# Reading a Binder Interface, One Change at a Time

The target is a DUF3421 domain-containing protein from Digenea. Every structure and every binding outcome here is computed, judged from predicted models of the complex and not measured in a laboratory.

Target sequence: MFHPHQPQYPPQYPPQHQPQFQASAREVCLSWLPVFPNTSPPSNAIEAQSGIYVIRGREGRDVLPGKWTMRNGCGQIPFDGREKVVNSFEVLCNTSLFQNRQPCTWIPGSGGQVPPNAIQGGITETGEPLYIARGMVNNEWCVGKVHPSHGVAYFPWNGGEHNLRQYEVLCFTA

Starting binder, the first reference: MTEYEKEIEKGAEILEEALRWALDYYNKAKERGMSEEELEWAKAYMKAILEKFKRVLKKYDLPIDEELEELLRKVEKVLQ

A model of the two together, with the target as the first chain:
């Protein structure tokens, strides 16, 4: 089976990696839900900080973690040196059966490294996994992407794409 | 009913709400005349949630009342 012109490496439709007869507890715990801009977030949307939601959006063949805030009304992703506005995006939501438990947590990371249980939130056009980061950019919390081969996390802020070598990574709770 | 079973039922309600959200998104996207590509993405997300929900319903032998049956029928018709 060869698809030499596969246009992209979306984190698939469904963003589930199934071994055949298994729905892991982790895959049931979190879901990406599509959202219209300027709507209220789902009540179970994951927050990196109060009022700052974890999203992913597409740019060409890339799927990129980013942020959504009610102040801006749209999603914003870090791409190609810029803070890109997206109107077609998904928000990460807690769909665990056990709502009293945290399905994910933020763990420190640095230098493009991620902890073992890091959640893949995106993928580059060349197939490199991207992970979900939060970090402080100019005294504001942002959500962005860990780009392992680049050794940093990138964050959308004030029209630009900012990088940090130290950040926190969203990981499945052990 | 044990506390464990109550937690499972509450979590199943969350998955049902996520499925209703996905169906509502699809219907609104179609009403707004979004592209066929965008509608296919909306269906893919709905299908992913449906598959998760079905596994949960089966694994925990959860009841399917008339309202939920109607939701599942509507979703399956869209995804056919």
């Amino acid at each position: 089976m060869f698809h030499p012109h596969q246009p992209q490496y979306p984190p698939q439709y469904p963003p589930q990696h199934q071994p055949q007869f298994q729905a892991s507890a982790r895959e049931v715990c979190l879901s990406w839900l599509p959202v219209f801009p300027n709507t209220s977030p789902p009540s179970n949307a994951i927050e990196a900080q109060s009022g700052i939601y974890v999203i992913r959006g597409r740019e060409g063949r890339d799927v990129l973690p980013g942020k959504w805030t009610m102040r801006n009304g749209c999603g914003q992703i870090p791409f190609d040196g810029r803070e890109k506005v997206v109107n077609s995006f998904e928000v990460l939501c807690n769909t665990s059966l056990f709502q009293n438990r945290q399905p994910c947590t933020w763990i420190p990371g640095s230098g493009g490294q991620v902890p073992p249980n890091a959640i893949q939130g995106g993928i580059t056009e060349t197939g490199e996994p991207l992970y979900i980061a939060r970090g402080m950019v100019n005294n504001e919390w942002c959500v962005g992407k860990v780009h392992p081969s680049h050794g940093v996390a990138y964050f959308p802020w004030n029209g630009g794409e900012h990088n940090l070598r130290q950040y926190e990574v969203l990981c499945f709770t052990a | 009913m044990t506390e464990y079973e109550k937690e499972i039922e509450k979590g199943a309600e969350i998955l049902e709400e996520a499925l209703r959200w996905a169906l509502d998104y699809y219907n609104k996207a179609k009403e707004r005349g979004m592209s066929e590509e965008e509608l296919e993405w909306a269906k893919a997300y709905m299908k992913a949630i449906l598959e998760k929900f079905k596994r949960v319903l089966k694994k925990y032998d959860l009841p399917i009342d008339e309202e939920l049956e109607e939701l599942l029928r509507k979703v399956e018709k869209v995804l056919q």

## Y25E and Y60H

Tyr25, in the binder's first helix, lies against the target's Pro34, Val35 and Phe36. Tyr60, in the second helix, covers the target's Leu97. This mutant makes the first a glutamate and the second a histidine. Up, down, or flat: predicted binding after Y25E and Y60H?

Down, by a large margin in the predictions, so the reference is unchanged. The model no longer settles on a trustworthy pose, and new contacts can't be read. A likely factor is the negative charge of Glu25, a poor match for a mostly nonpolar patch, but the two changes aren't separated.

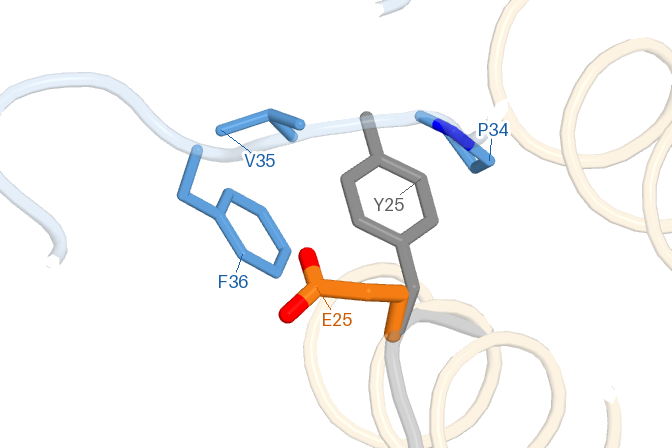
Y25E laid onto the reference's pose, with the old side chain gray, the new one orange and the target's Pro34, Val35 and Phe36 blue. Dashes in these pictures mark polar contacts in a single prediction; the description keeps to bonds found in a majority of the models.

## R55Y

Arg55 sits in the binder's second helix and has no lasting contact with the target. Here it becomes tyrosine, the only change. Predict the consequence of R55Y for target engagement.

Probably stronger engagement, a plain gain, and R55Y is carried into the reference. Tyr55 now lies against the target's Phe21, Ala23 and Val28, and the binder's neighboring Glu51 and Lys52 also touch Phe21. The likely reason is that an aromatic ring suits this nonpolar group better than a charged arginine does.

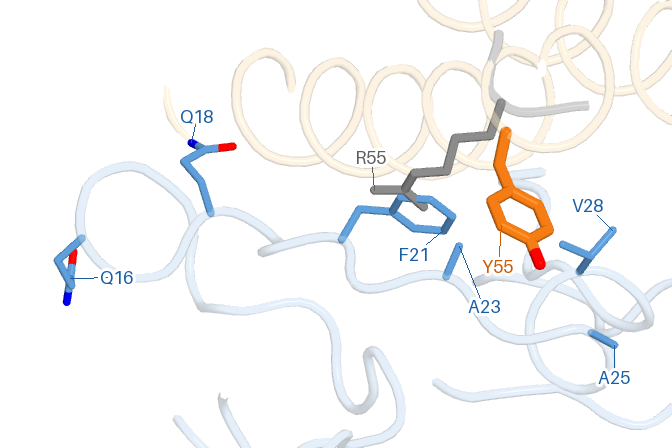
R55Y beside the target's Phe21, Ala23 and Val28, with Gln16, Gln18 and Ala25 also drawn.

## W21R and Y25F

Trp21, in the first helix, touches the target's Leu33, Val35 and Pro42 and hydrogen-bonds to the backbone of Pro34. One turn along, Tyr25 covers Pro34, Val35 and Phe36. The mutant puts arginine at 21 and phenylalanine at 25. Is this pair expected to increase the affinity of the binder for the target?

No; a large decrease is expected, and the reference stays put. Phe25 keeps all three of its contacts. Arg21 keeps Leu33 and Pro42 but loses Val35, and trades its hydrogen bond for one to the backbone of the target's Ser40, while the whole pose shifts. Losing the broad aromatic surface of tryptophan probably contributes, though the pair was tested together.

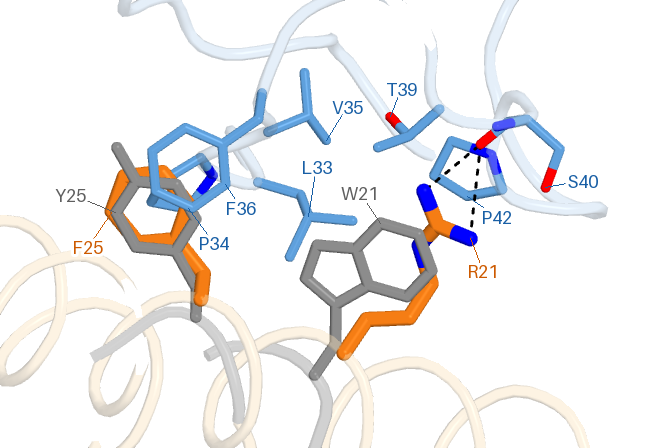
W21R and Y25F beside the target's Leu33, Pro34, Val35, Phe36, Ser40 and Pro42, with Thr39 also drawn.

## E7Q

Glu7, in the first helix, rests against the target's Phe98. Glutamine is nearly the same size but carries no charge. I'd be much obliged if you could tell me whether E7Q improves the predicted affinity of this binder for the target.

No, predicted affinity holds about steady, and the reference keeps its glutamate. Gln7 still rests against Phe98. The likely lesson is that this contact depends little on the negative charge.

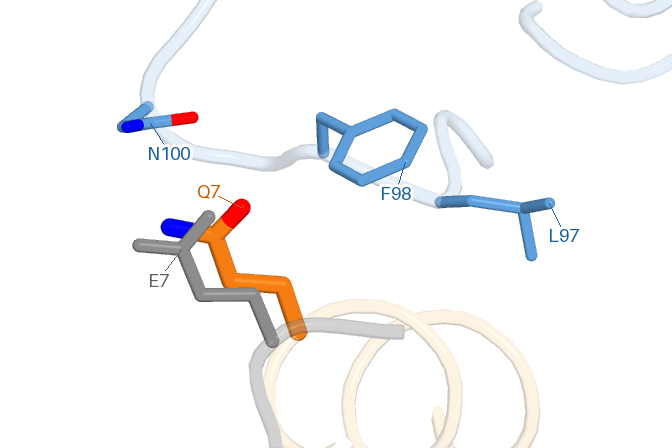
E7Q beside the target's Leu97, Phe98 and Asn100.

## I8V and Y55N

Ile8, in the first helix, touches the target's Leu97 and Phe98. Tyr55 lies against Phe21, Ala23 and Val28. The mutant trims the first to valine and turns the second into asparagine. Up, down, or flat: predicted binding after I8V and Y55N?

Down, a plain loss, so neither change is kept. Val8 holds both of its contacts, whereas Asn55 has no lasting one, and the binder's Glu51 and Lys52 let go of Phe21 as the pose shifts. The small, polar asparagine is the likelier culprit, but the test doesn't isolate it.

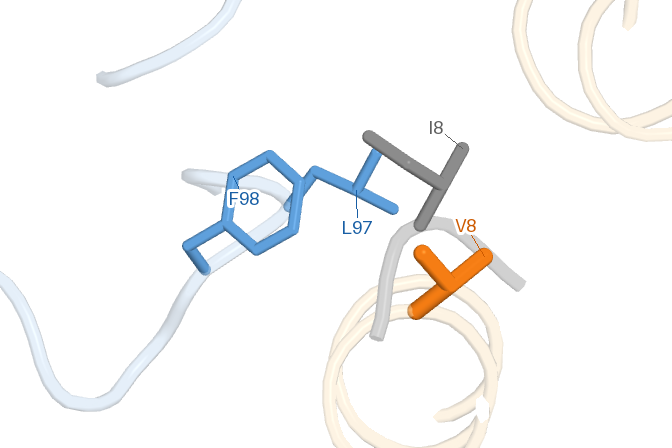
I8V beside the target's Leu97 and Phe98.

## E37K and E38F

These neighbors open the binder's second helix. Glu37 has no lasting target contact; Glu38 hydrogen-bonds to the target's Ser88. The mutant reverses the charge at 37 and places a phenylalanine at 38. Predict the consequence of E37K and E38F for target engagement.

Probably much weaker engagement, and the reference stands. The predicted pose is too uncertain to show what the new side chains do. Phenylalanine can't replace the side-chain hydrogen bond of Glu38, which may matter, but the charge reversal next door could matter too.

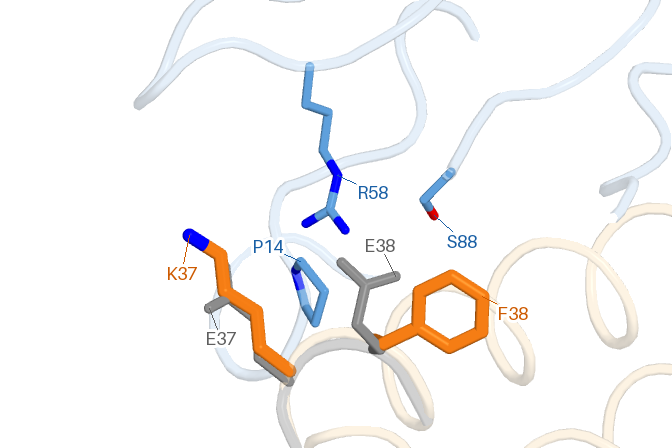
E37K and E38F laid onto the reference's pose, with the target's Pro14, Arg58 and Ser88.

## Y60R

Tyr60 returns, this time alone. In the reference it covers the target's Leu97, and the mutant offers a long, positively charged arginine instead. Is Y60R expected to increase the affinity of the binder for the target?

No; a plain decrease is expected, and Tyr60 stays. Arg60 makes only marginal contact with Leu97, and the pose shifts. With no second change to share the blame, the loss belongs to this position. A charged side chain is probably a poorer partner for leucine than an aromatic ring.

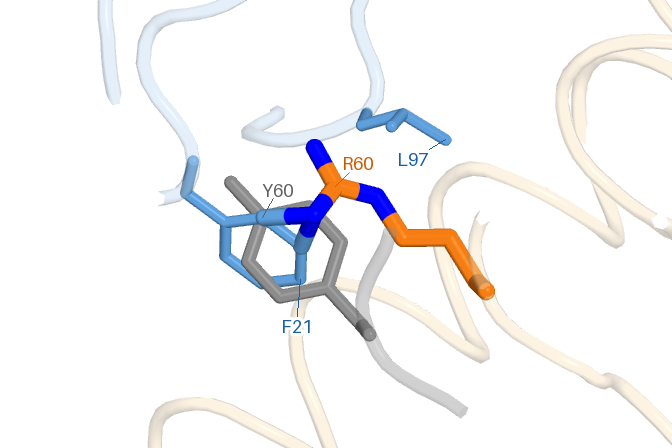
Y60R beside the target's Leu97 and Phe21.

## E38Q and Y60I

Glu38 hydrogen-bonds to the target's Ser88, and Tyr60 covers Leu97. The mutant removes the charge from the first and swaps the second's ring for a smaller, still greasy isoleucine. I'd be much obliged if you could tell me whether this pair improves the predicted affinity of the binder for the target.

No, predicted affinity drops a long way, and the reference is untouched. No dependable pose emerges, so the contacts can't explain the fall or divide it between the two changes. Isoleucine does lack the aromatic ring of Tyr60, which may be part of it.

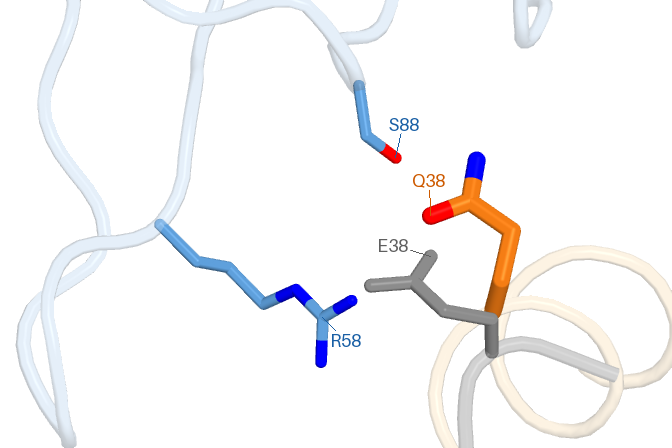
E38Q laid onto the reference's pose, with the target's Arg58 and Ser88.

## L15Y and Y55A

Leu15, in the first helix, rests against the target's Thr95, while Tyr55 lies against Phe21, Ala23 and Val28. The mutant enlarges the first to tyrosine and cuts the second down to alanine. Up, down, or flat: predicted binding after L15Y and Y55A?

Down, and far down in the predictions; the reference remains. Tyr15 actually gains ground, touching Val28 as well as Thr95 and hydrogen-bonding to the backbone of Val28. Ala55 keeps only a trace of contact with Ala23, and Glu51 and Lys52 lose Phe21. The lost bulk at 55 probably outweighs the gains at 15, though the shifted pose blurs the account.

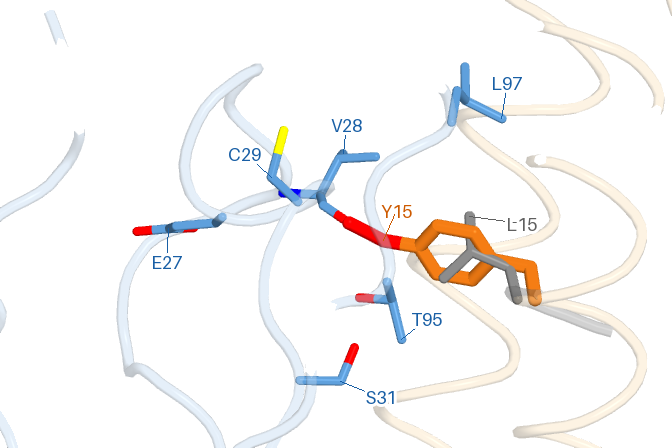
L15Y beside the target's Val28 and Thr95, with Glu27, Cys29, Ser31 and Leu97 also drawn.

## K28R and Y60K

Lys28, in the first helix, lies along the target's Phe36, and Tyr60 covers Leu97. The mutant keeps the positive charge at 28 and introduces one at 60. Predict the consequence of K28R and Y60K for target engagement.

Probably much weaker engagement, so both originals stay. Yet Arg28 still touches Phe36 and Lys60 still touches Leu97; the only contact lost is between the binder's Tyr55 and the target's Val28. A charge facing Leu97 may be unfavorable again, but the contacts don't account for so large a drop.

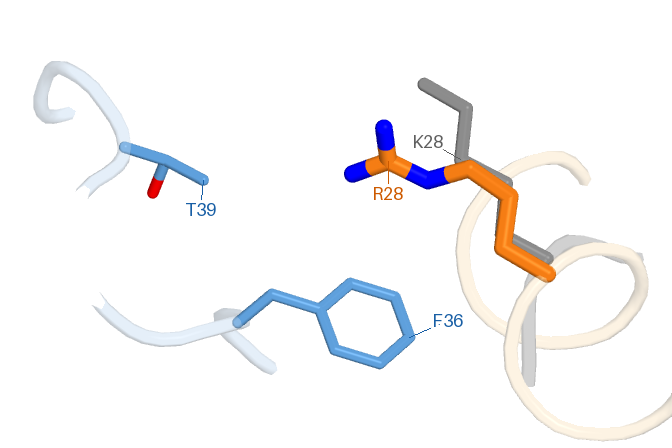
K28R beside the target's Phe36 and Thr39.

## Y25F and E51Q

Tyr25 covers the target's Pro34, Val35 and Phe36; Glu51, in the second helix, touches Phe21. The mutant strips the hydroxyl from the first and the charge from the second. Is this pair expected to increase the affinity of the binder for the target?

No; a plain decrease is expected, and the reference holds. Phe25 retains all three contacts, while Gln51 has no lasting one. That lost contact may contribute, but so may the missing hydroxyl, and the model doesn't say which.

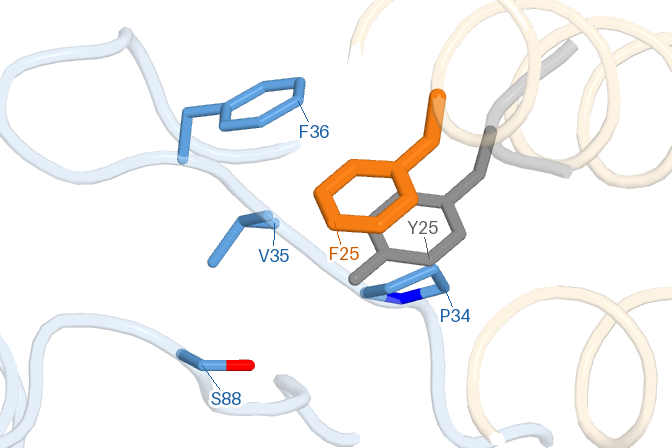
Y25F beside the target's Pro34, Val35 and Phe36, with Ser88 also drawn.

## L15A and R32E

Leu15 rests against the target's Thr95, and Arg32, near the end of the first helix, lies against Phe36. The mutant shrinks the first and reverses the charge of the second. I'd be much obliged if you could tell me whether L15A and R32E improve the predicted affinity of this binder for the target.

No, predicted affinity drops, plainly but not drastically, and neither change is adopted. Ala15 has no lasting contact and Glu32 only grazes Phe36. Both are shorter than what they replace, which probably costs surface at two places at once.

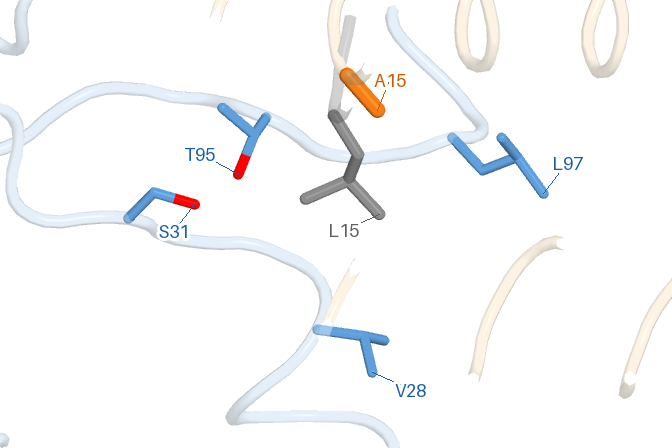
L15A beside the target's Thr95, with Val28, Ser31 and Leu97 also drawn.

## A18F and R32E

Ala18, in the first helix, fits against the target's Leu33; Arg32 lies against Phe36. The mutant puts a large ring at 18 and again reverses the charge at 32. Up, down, or flat: predicted binding after A18F and R32E?

Down, by a large margin, and the reference is kept. The prediction gives no reliable pose. Phenylalanine is much bulkier than alanine, so crowding near Leu33 is a reasonable suspicion, but an unproven one.

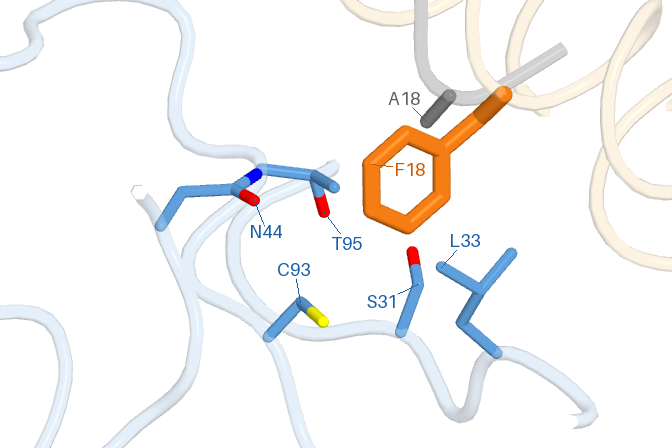
A18F beside the target's Leu33, with Ser31, Asn44, Cys93 and Thr95 also drawn.

## M34F and A48D

Met34, in the loop between the helices, only brushes the target's Phe36. Ala48, in the second helix, has slight contact with Pro19 and Phe21. The mutant brings in a phenylalanine and an aspartate. Predict the consequence of M34F and A48D for target engagement.

Probably stronger engagement, a plain gain, and both changes join R55Y in the reference. Phe34 now sits firmly against Phe36, while Asp48 just grazes Ser31. The pose shifts, and Lys52 loses Phe21. Aromatic contact at 34 is the likelier source of the gain, though A48D hasn't been tested apart from it.

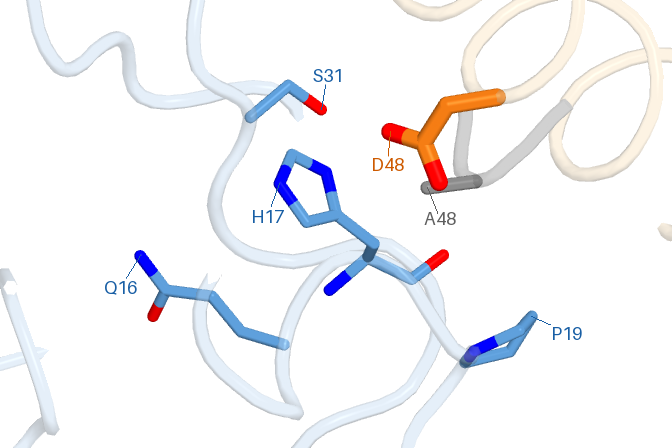
A48D beside the target's Pro19 and Ser31, with Gln16 and His17 also drawn.

## Y45D and K47R

Tyr45, in the second helix, touches the target's Pro34 and Glu90 and hydrogen-bonds to Glu90. Lys47 has no lasting target contact. The mutant makes the first an aspartate and the second an arginine. Is this pair expected to increase the affinity of the binder for the target?

Yes, a plain increase is expected, and both changes enter the reference. Asp45 still touches Pro34 and Glu90 and forms a salt bridge with the target's Arg56. That attraction probably outweighs the nearby like charge of Glu90. Arg47, like the lysine before it, makes no lasting contact, so its share is unknown.

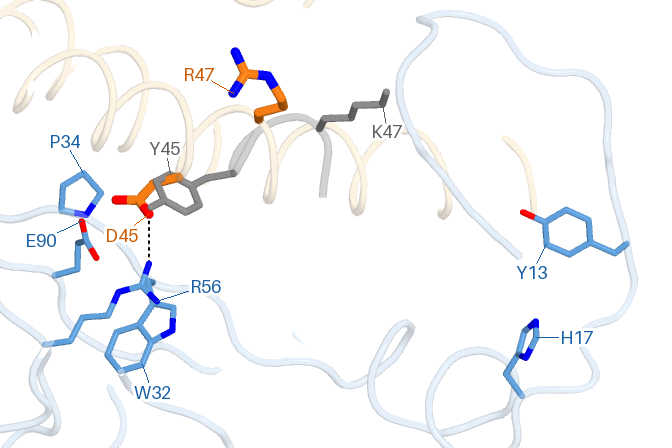
Y45D and K47R beside the target's Pro34, Arg56 and Glu90, with Tyr13, His17 and Trp32 also drawn.

## The best design

This last reference is the best design overall, predicted to bind far better than the start. It carries R55Y, M34F, A48D, Y45D and K47R.

Final binder: MTEYEKEIEKGAEILEEALRWALDYYNKAKERGFSEEELEWAKADMRDILEKFKYVLKKYDLPIDEELEELLRKVEKVLQ

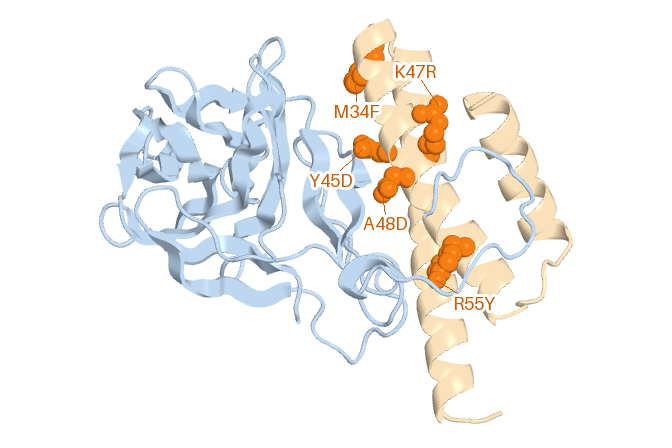
The whole final complex, with the target pale blue, the binder pale orange and the side chains that differ from the start shown as orange spheres.

## What this target wants from a binder

The predictions favor aromatic side chains along the target's nonpolar surface. Tyr60 over Leu97 has the clearest support: arginine loses there on its own, and histidine, isoleucine and lysine all lose in company. Tyr55 beats arginine on its own, and the mutants with asparagine or alanine there fall back. Its partners aren't fixed, however, since in the final model it touches the target's Glu27.

Around Pro34, Val35 and Phe36, the predictions favor keeping Trp21 and Tyr25 and placing phenylalanine at 34, though each was tested only alongside another change. With the same caution, they favor leucine at 15, small alanine at 18 and arginine at 32. Position 7 is more forgiving, accepting glutamate or glutamine.

Charge appears to pay where it has a partner: Asp45 with the target's Arg56, and perhaps Glu38 with Ser88. What the predictions advise against is charge over Leu97, and probably also a negative charge at 25, lost bulk at 55 and extra bulk at 18.